The target is a bacterial protein, the putative phosphoenolpyruvate-dependent sugar phosphotransferase system EIIA 2: MGISENGESFGELIEHGGIYYKVPGANPKEALTALIGFLPRQEAIQNETLLNAVLEREALMSTSIGRGIALPHPRNPAVSKSEDQFAALAFLEHPVDWNALDGRPVDTLILIVSASAKLHLHTLSKITFFCQQDAFLKLLKKRVPKEDIIKFIKDTERDWK

The starting design is a minibinder of 65 residues: MTEEERRIAETKRLFSELLDRVEREPDPRILVEDGFRAVLRAFKAARTGDVAKFDAAMEELRRLL

In silico complex, binder last:
Amino acid sequence: MGISENGESFGELIEHGGIYYKVPGANPKEALTALIGFLPRQEAIQNETLLNAVLEREALMSTSIGRGIALPHPRNPAVSKSEDQFAALAFLEHPVDWNALDGRPVDTLILIVSASAKLHLHTLSKITFFCQQDAFLKLLKKRVPKEDIIKFIKDTERDWK
Amino acid sequence: MTEEERRIAETKRLFSELLDRVEREPDPRILVEDGFRAVLRAFKAARTGDVAKFDAAMEELRRLL
Repeated sequence: MGISENGESFGELIEHGGIYYKVPGANPKEALTALIGFLPRQEAIQNETLLNAVLEREALMSTSIGRGIALPHPRNPAVSKSEDQFAALAFLEHPVDWNALDGRPVDTLILIVSASAKLHLHTLSKITFFCQQDAFLKLLKKRVPKEDIIKFIKDTERDWK
Repeated sequence: MTEEERRIAETKRLFSELLDRVEREPDPRILVEDGFRAVLRAFKAARTGDVAKFDAAMEELRRLL
């Protein structure tokens, strides 16, 4: 089952990319290498190409949004079809220095791979809204089972409007 | 409607215009990055009730349109 016709659902993007626990790595490169290596098979983009694109974007400015969360992503659309879009939620085994403006190490990543700049900005902004909600942050901090996270996301998305 | 809800709704309205602007942009990379940061600041300020930061974030969003 692919992403919705427009590829805009955060819950569907996470179902496509997955939720990962205890992701290893002592620095952003190691953590992203590990996360990308865990992803389901991606015919639309090779892992090394994706990793390099994400690291190039990270080098411009940290994708940390505070509260222990970073949103790694390529600067340019990394896939061409909306059905190939995904997001991957990763709980790091150990907090990692991500050069966050709030000075907090990052323990949670949400990797985002989008097919267009418009879809990308829409997804980034929606995730940012979620990350301002204490209820979502509590679920992430507790490392709750993936089914509970997906249900919360889908339930909350209906209220996005 | 609370002030937080009002500010969230206003941010979403400007954000919707920004999405259309991004779609028209030949090289949207900077616009996406600046838009993302402005939206982040606006949502955070709306949640914390920091009027000065919210107004600054909204001014930035309007400049991007």

The site centres on a target helix bearing Ala117, Lys118, Leu121, His122, Leu124, Ser125, Thr128, Phe129 and Gln132. Around it lie the target's hydrophobic Ile65, Leu71 and Trp160 and a polar patch of Arg57, His73 and Arg75. The binder covers this surface with two helices. All complexes here are computed models, and the binding outcomes are predicted from them, not measured. Each candidate is compared with the parent, meaning the best design up to that point.

L19W, in the first helix, is far inferior by the score. The parent's Leu19 rests against target Lys118, Leu121 and His122, whereas the tryptophan candidate cannot be placed on the target with confidence. The indole may be too bulky for the space that leucine fills.

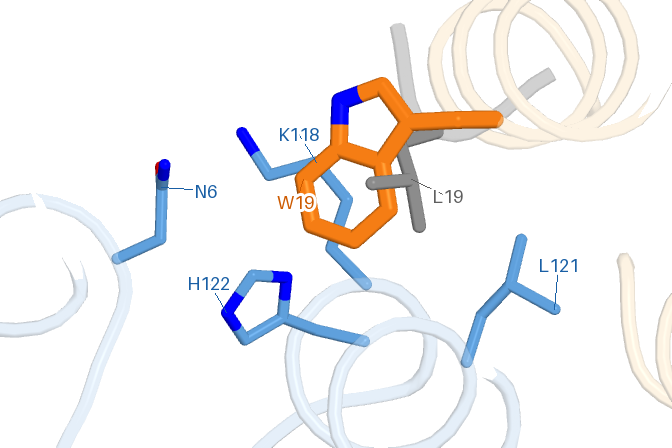
L19W, with the old side chain in gray, the new one in orange, and target Lys118, Leu121 and His122 in blue. Throughout, dashed lines are the polar contacts of just the one model drawn; the text counts only contacts that most of the models share.

E23S is predicted to bind more weakly. Binder Glu23 lies along target Lys118 and forms a salt bridge with it, while the short, neutral serine hardly reaches the lysine. New contacts from binder Val22 to Lys118 and from binder Lys44 to the target's Ile65 backbone apparently do not compensate.

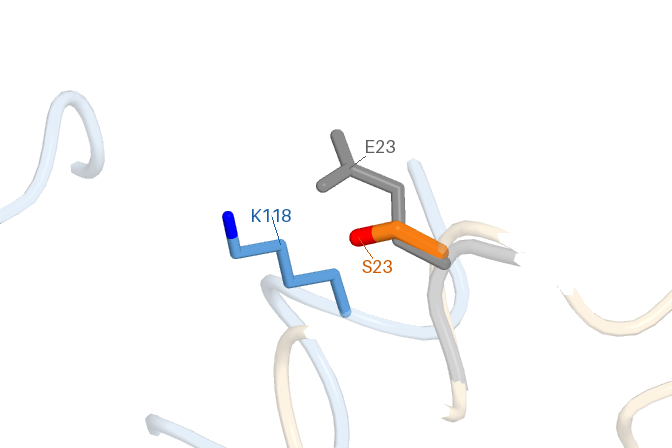
E23S beside target Lys118.

E23Y is inferior by the score, and by a wide margin. Tyrosine replaces the charge that pairs with target Lys118 with a large ring, but no reliable binding mode emerges to show what that ring does.

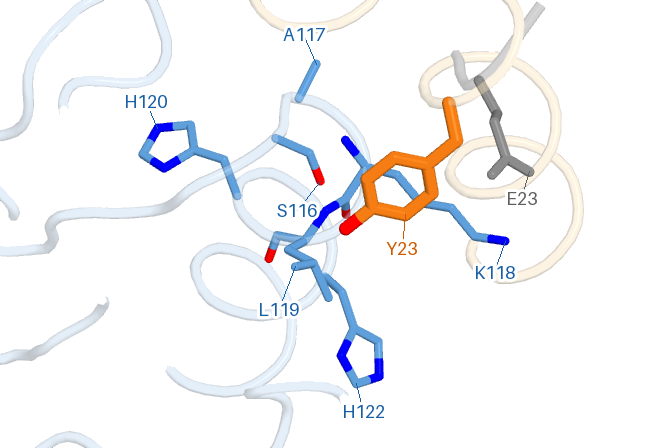
E23Y laid onto the parent's pose, near target Ala117, Lys118 and His122.

L19F is predicted to bind much more weakly. Leucine's fit against target Lys118, Leu121 and His122 gives way to an uncertain complex. Both aromatic substitutions fare badly, which suggests that this space suits a smaller, aliphatic side chain.

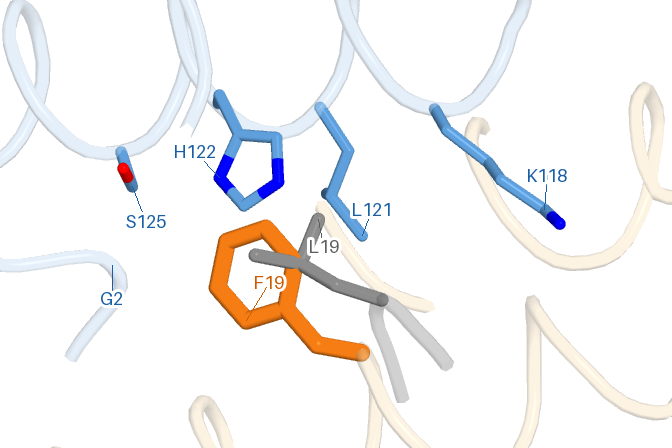
L19F among target Lys118, Leu121, His122 and Ser125.

R29A, in the second helix, is far superior by the score and becomes the parent. Binder Arg29 holds its positive charge close to target Arg75. Alanine still touches Arg75 but is neutral, so relief of repulsion is the likely cause. Binder Glu33 also settles against target Arg57 and His73, although this model lacks the salt bridge from binder Asp20 to target Lys118.

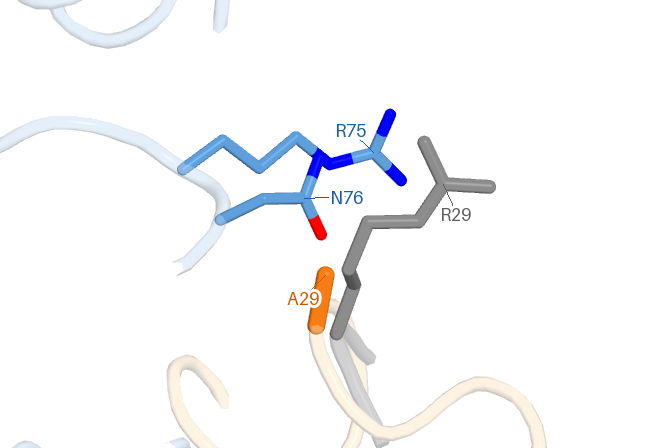
R29A next to target Arg75 and Asn76.

F36W is predicted to bind more tightly and is carried forward. Binder Phe36 contacts target Ile65, Leu71, Leu124 and Thr128. Tryptophan retains the hydrophobic partners, extends to Thr63 and His73, and forms a hydrogen bond with Thr128. A greasy pocket with a polar rim plausibly suits the indole, which offers both a broader face and an NH donor.

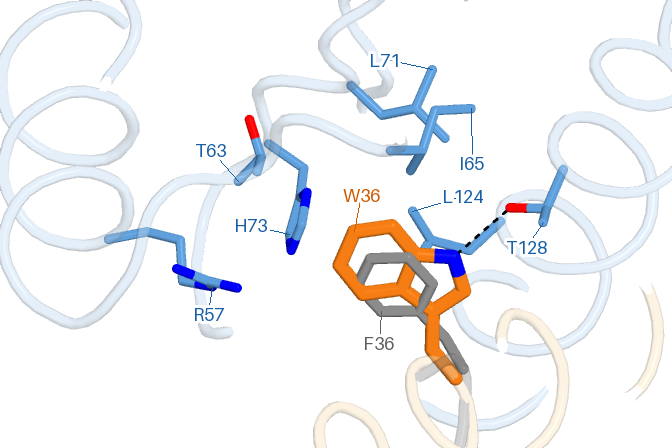
F36W surrounded by target Thr63, Ile65, Leu71, His73, Leu124 and Thr128.

R47N is inferior by the score. Binder Arg47 touches target Arg67 and Gln132 and hydrogen-bonds to the latter, while asparagine only grazes Gln132. Binder Lys12 also loses its hydrogen bond to the target's Trp160 backbone. These losses seem to outweigh any benefit of removing a positive charge near Arg67.

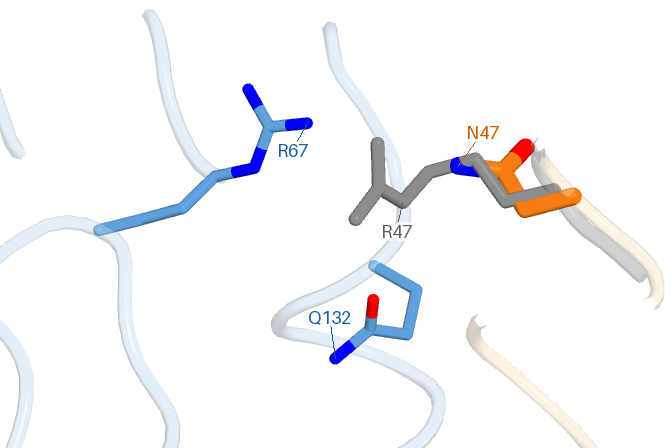
R47N with target Arg67 and Gln132.

R37Y is level with the parent by the score and is not kept. Tyrosine replaces the like-charge encounter with target Arg57 by a hydrogen bond, while preserving contact with Met61 and a hydrogen bond to the Ser62 backbone. The contacts do not explain why this brings no gain.

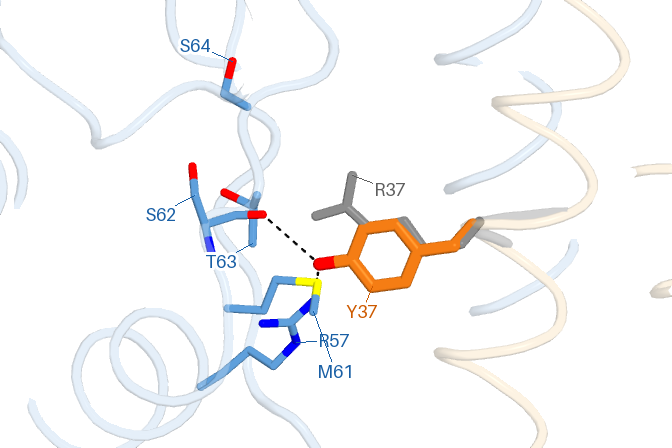
R37Y near target Arg57, Met61 and Ser62.

F43M is predicted to bind more weakly. The ring of binder Phe43 spans target Thr128, Phe129 and Trp160, but methionine keeps only Phe129. Binder Arg47 also loses its contact with target Arg67 and a hydrogen bond to Gln132, so a looser fit at this end may be responsible.

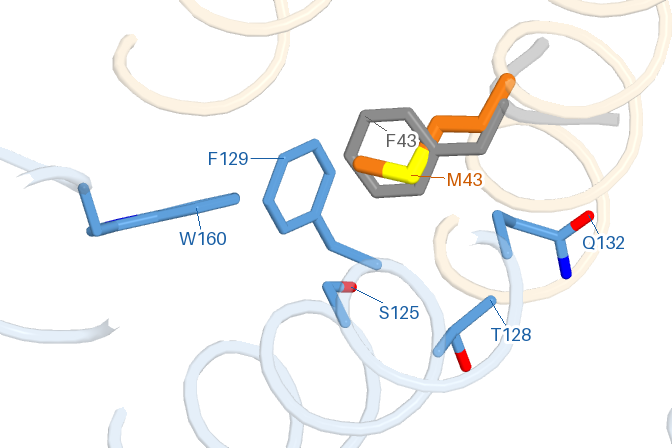
F43M facing target Thr128, Phe129, Gln132 and Trp160.

F15L is superior by the score and joins R29A+F36W in the parent. Leucine keeps the phenylalanine's contacts with target Leu121 and Ser125 and exchanges His122 for Trp160. Binder Lys12 gains a hydrogen bond to the target backbone at Asp159, while binder Lys44 loses one at Ile65. The smaller side chain may let the first helix sit better near Trp160.

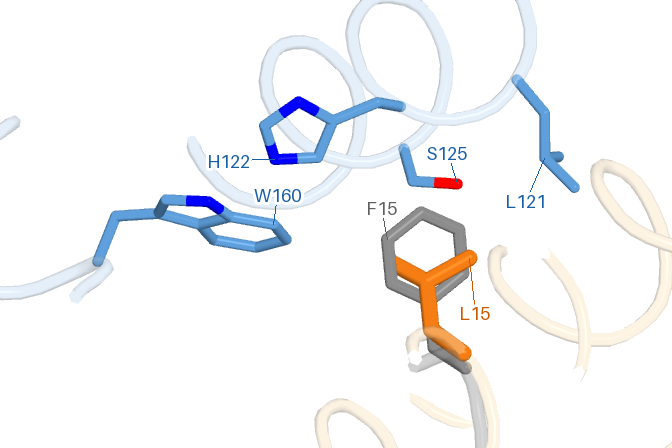
F15L among target Leu121, His122, Ser125 and Trp160.

E33Q leaves predicted binding essentially unchanged, and the parent stands. Binder Glu33 forms a salt bridge with target Arg57 and a hydrogen bond with His73, whereas glutamine merely brushes target Arg57, Leu60 and Met61. Perhaps the glutamate's interactions only just repay the cost of taking water away from its charge.

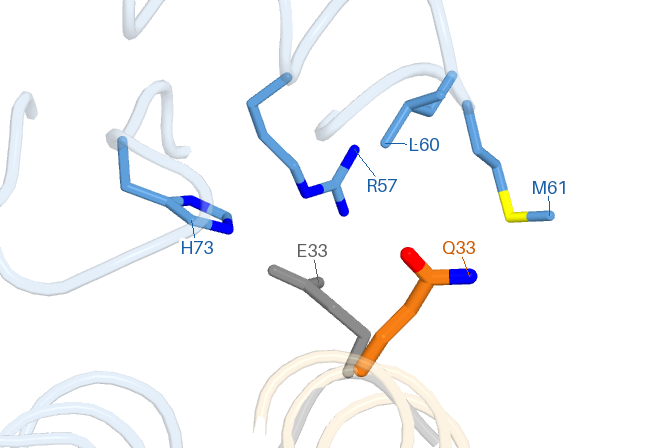
E33Q with target Arg57, Leu60, Met61 and His73.

K12R is comparable by the score, so lysine stays. Either side chain lies against target Trp160 and donates hydrogen bonds to the backbone of Asp159 and Trp160. The two long, basic residues appear interchangeable here.

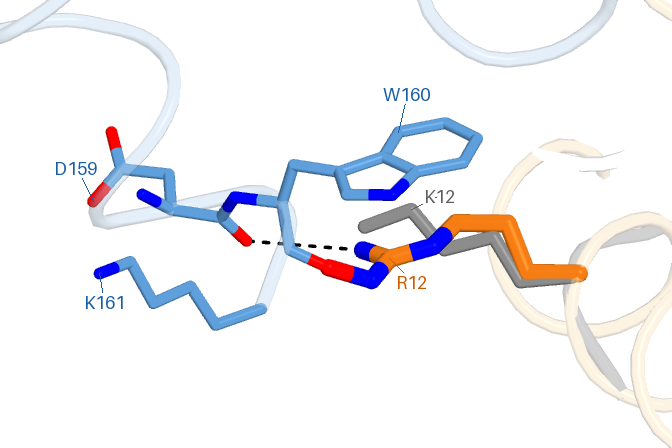
K12R beside target Asp159, Trp160 and Lys161.

L15Y is predicted to bind more weakly. Tyrosine retains the leucine's contacts with target Leu121, Ser125 and Trp160 and adds packing and a hydrogen bond with His122. However, the salt bridge between binder Asp20 and target Lys118, present again in this parent, disappears. Since phenylalanine also trails leucine, an aromatic ring may simply fit less comfortably, whatever contacts it adds.

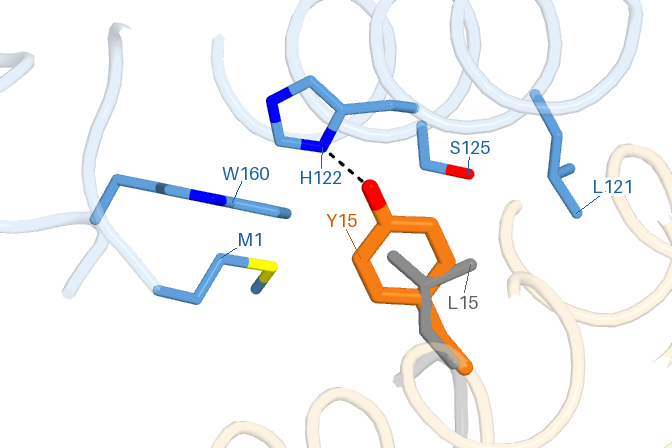
L15Y among target Leu121, His122, Ser125 and Trp160.

D20L makes little difference to the score and is not adopted. The salt bridge to target Lys118 goes, and leucine finds no lasting partner. That bridge therefore seems dispensable, and its loss alone is unlikely to explain the L15Y result.

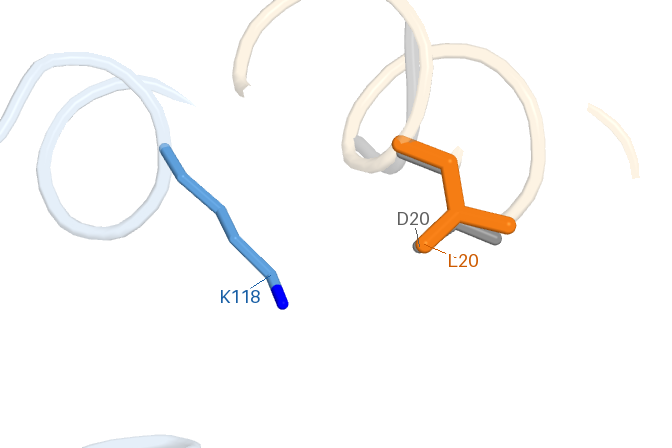
D20L near target Lys118.

E23D is predicted to bind about as tightly as the parent, which keeps its glutamate. Aspartate, though shorter, preserves both the packing and the salt bridge with target Lys118. Set beside serine and tyrosine, it suggests that negative charge matters more here than exact length.

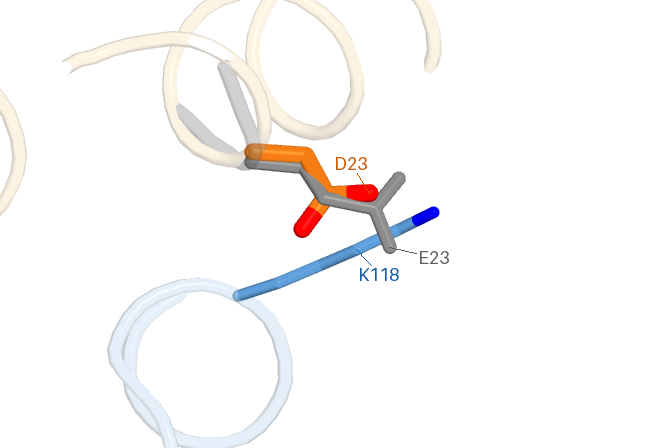
E23D beside target Lys118.

V39L is on a par with the parent by the score, and valine remains. Binder Val39 sits against target Ser125, while leucine only skims Leu121 and Ser125, and binder Phe43 loses touch with target Thr128. The larger side chain seems to find no useful extra surface.

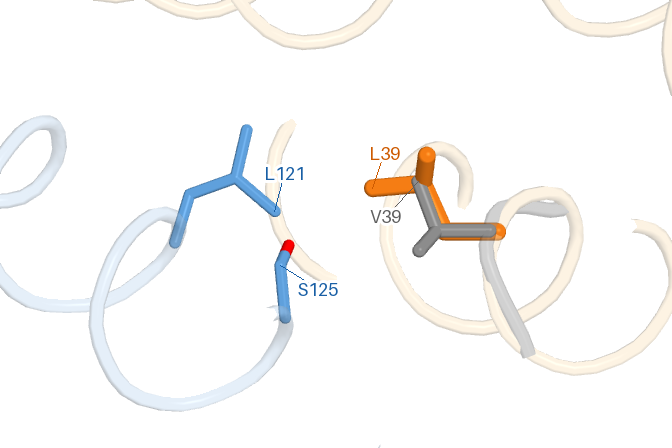
V39L opposite target Leu121 and Ser125.

F43M, now in the parent containing Leu15, leaves predicted binding about the same and is not retained. This time methionine reaches target Thr128, Phe129 and Trp160, just as phenylalanine does. The two parents in which it is tested differ only by F15L, which suggests that binder positions 15 and 43 influence each other, perhaps through their shared neighbour Trp160.

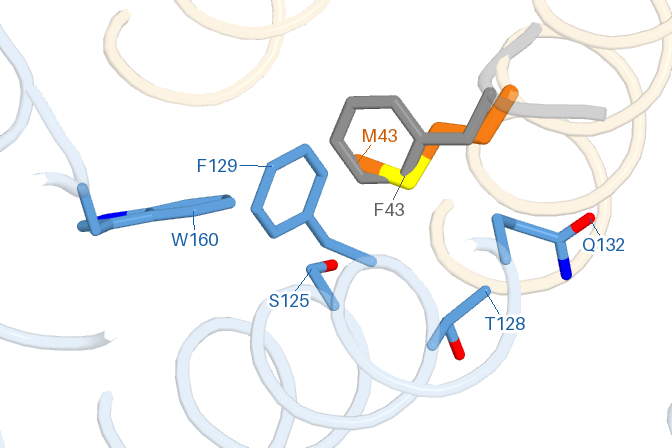
F43M with target Ser125, Thr128, Phe129 and Trp160.

R47K is roughly equivalent by the score, so arginine stays. Lysine gives up the arginine's hydrogen bonds to target Gln132 and makes only glancing contact with Gln132 and Asp134, while binder Lys44 gains a hydrogen bond to the target's Ile65 backbone. Given the earlier asparagine result, length or positive charge may matter more than those particular bonds to Gln132.

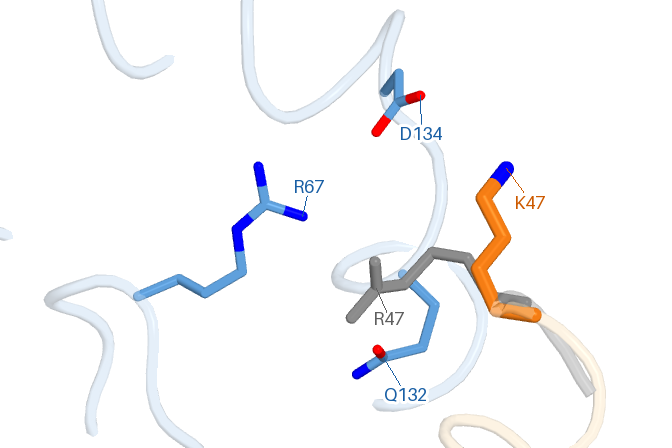
R47K near target Arg67, Gln132 and Asp134.

R37L brings no clear change in predicted binding and is not carried forward. Leucine keeps contact with target Met61 and removes the like charge near Arg57, but forfeits the hydrogen bond to the Ser62 backbone. Binder Lys44 again bonds to the target's Ile65 backbone. With arginine, tyrosine and leucine faring alike, position 37 appears tolerant.

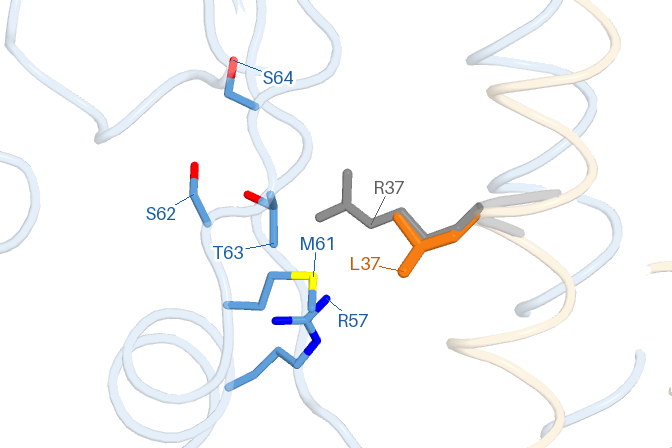
R37L near target Arg57, Met61 and Ser62.

The best design of the series carries F15L+R29A+F36W. It is far superior to the start by the score, and its interface is modelled with confidence.

Its sequence is: MTEEERRIAETKRLLSELLDRVEREPDPAILVEDGWRAVLRAFKAARTGDVAKFDAAMEELRRLL

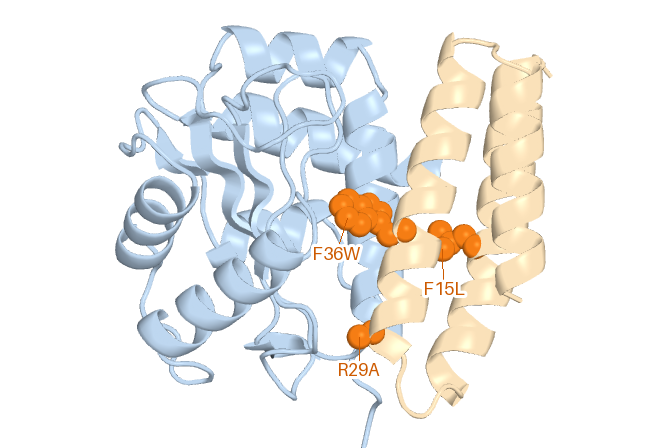
The whole final complex, with the target in pale blue, the binder in pale orange, and the side chains of F15L+R29A+F36W as orange spheres.

For this target, the predictions favor a hydrophobic face whose side chains are sized to their sites. Binder position 36 prefers tryptophan, which covers target Ile65, Leu71 and Leu124 and hydrogen-bonds to Thr128. Binder positions 15 and 19, around target Leu121, prefer leucine, and aromatic rings are best avoided there, especially at 19. At binder position 43, phenylalanine is the more dependable partner for target Phe129 and Trp160, with methionine matching it only alongside Leu15.

Around that core, the predictions favor a small neutral residue such as alanine over arginine at binder position 29, opposite target Arg75. They also favor an acid at position 23, paired with target Lys118, over serine or tyrosine, and a long basic residue over asparagine at position 47. Lysine and arginine serve equally at binder position 12, while positions 20, 33, 37 and 39 tolerate the substitutions tried. Modelled salt bridges and like-charge contacts thus differ widely in importance, and the charges that seem to deserve most care are those at binder positions 23 and 29.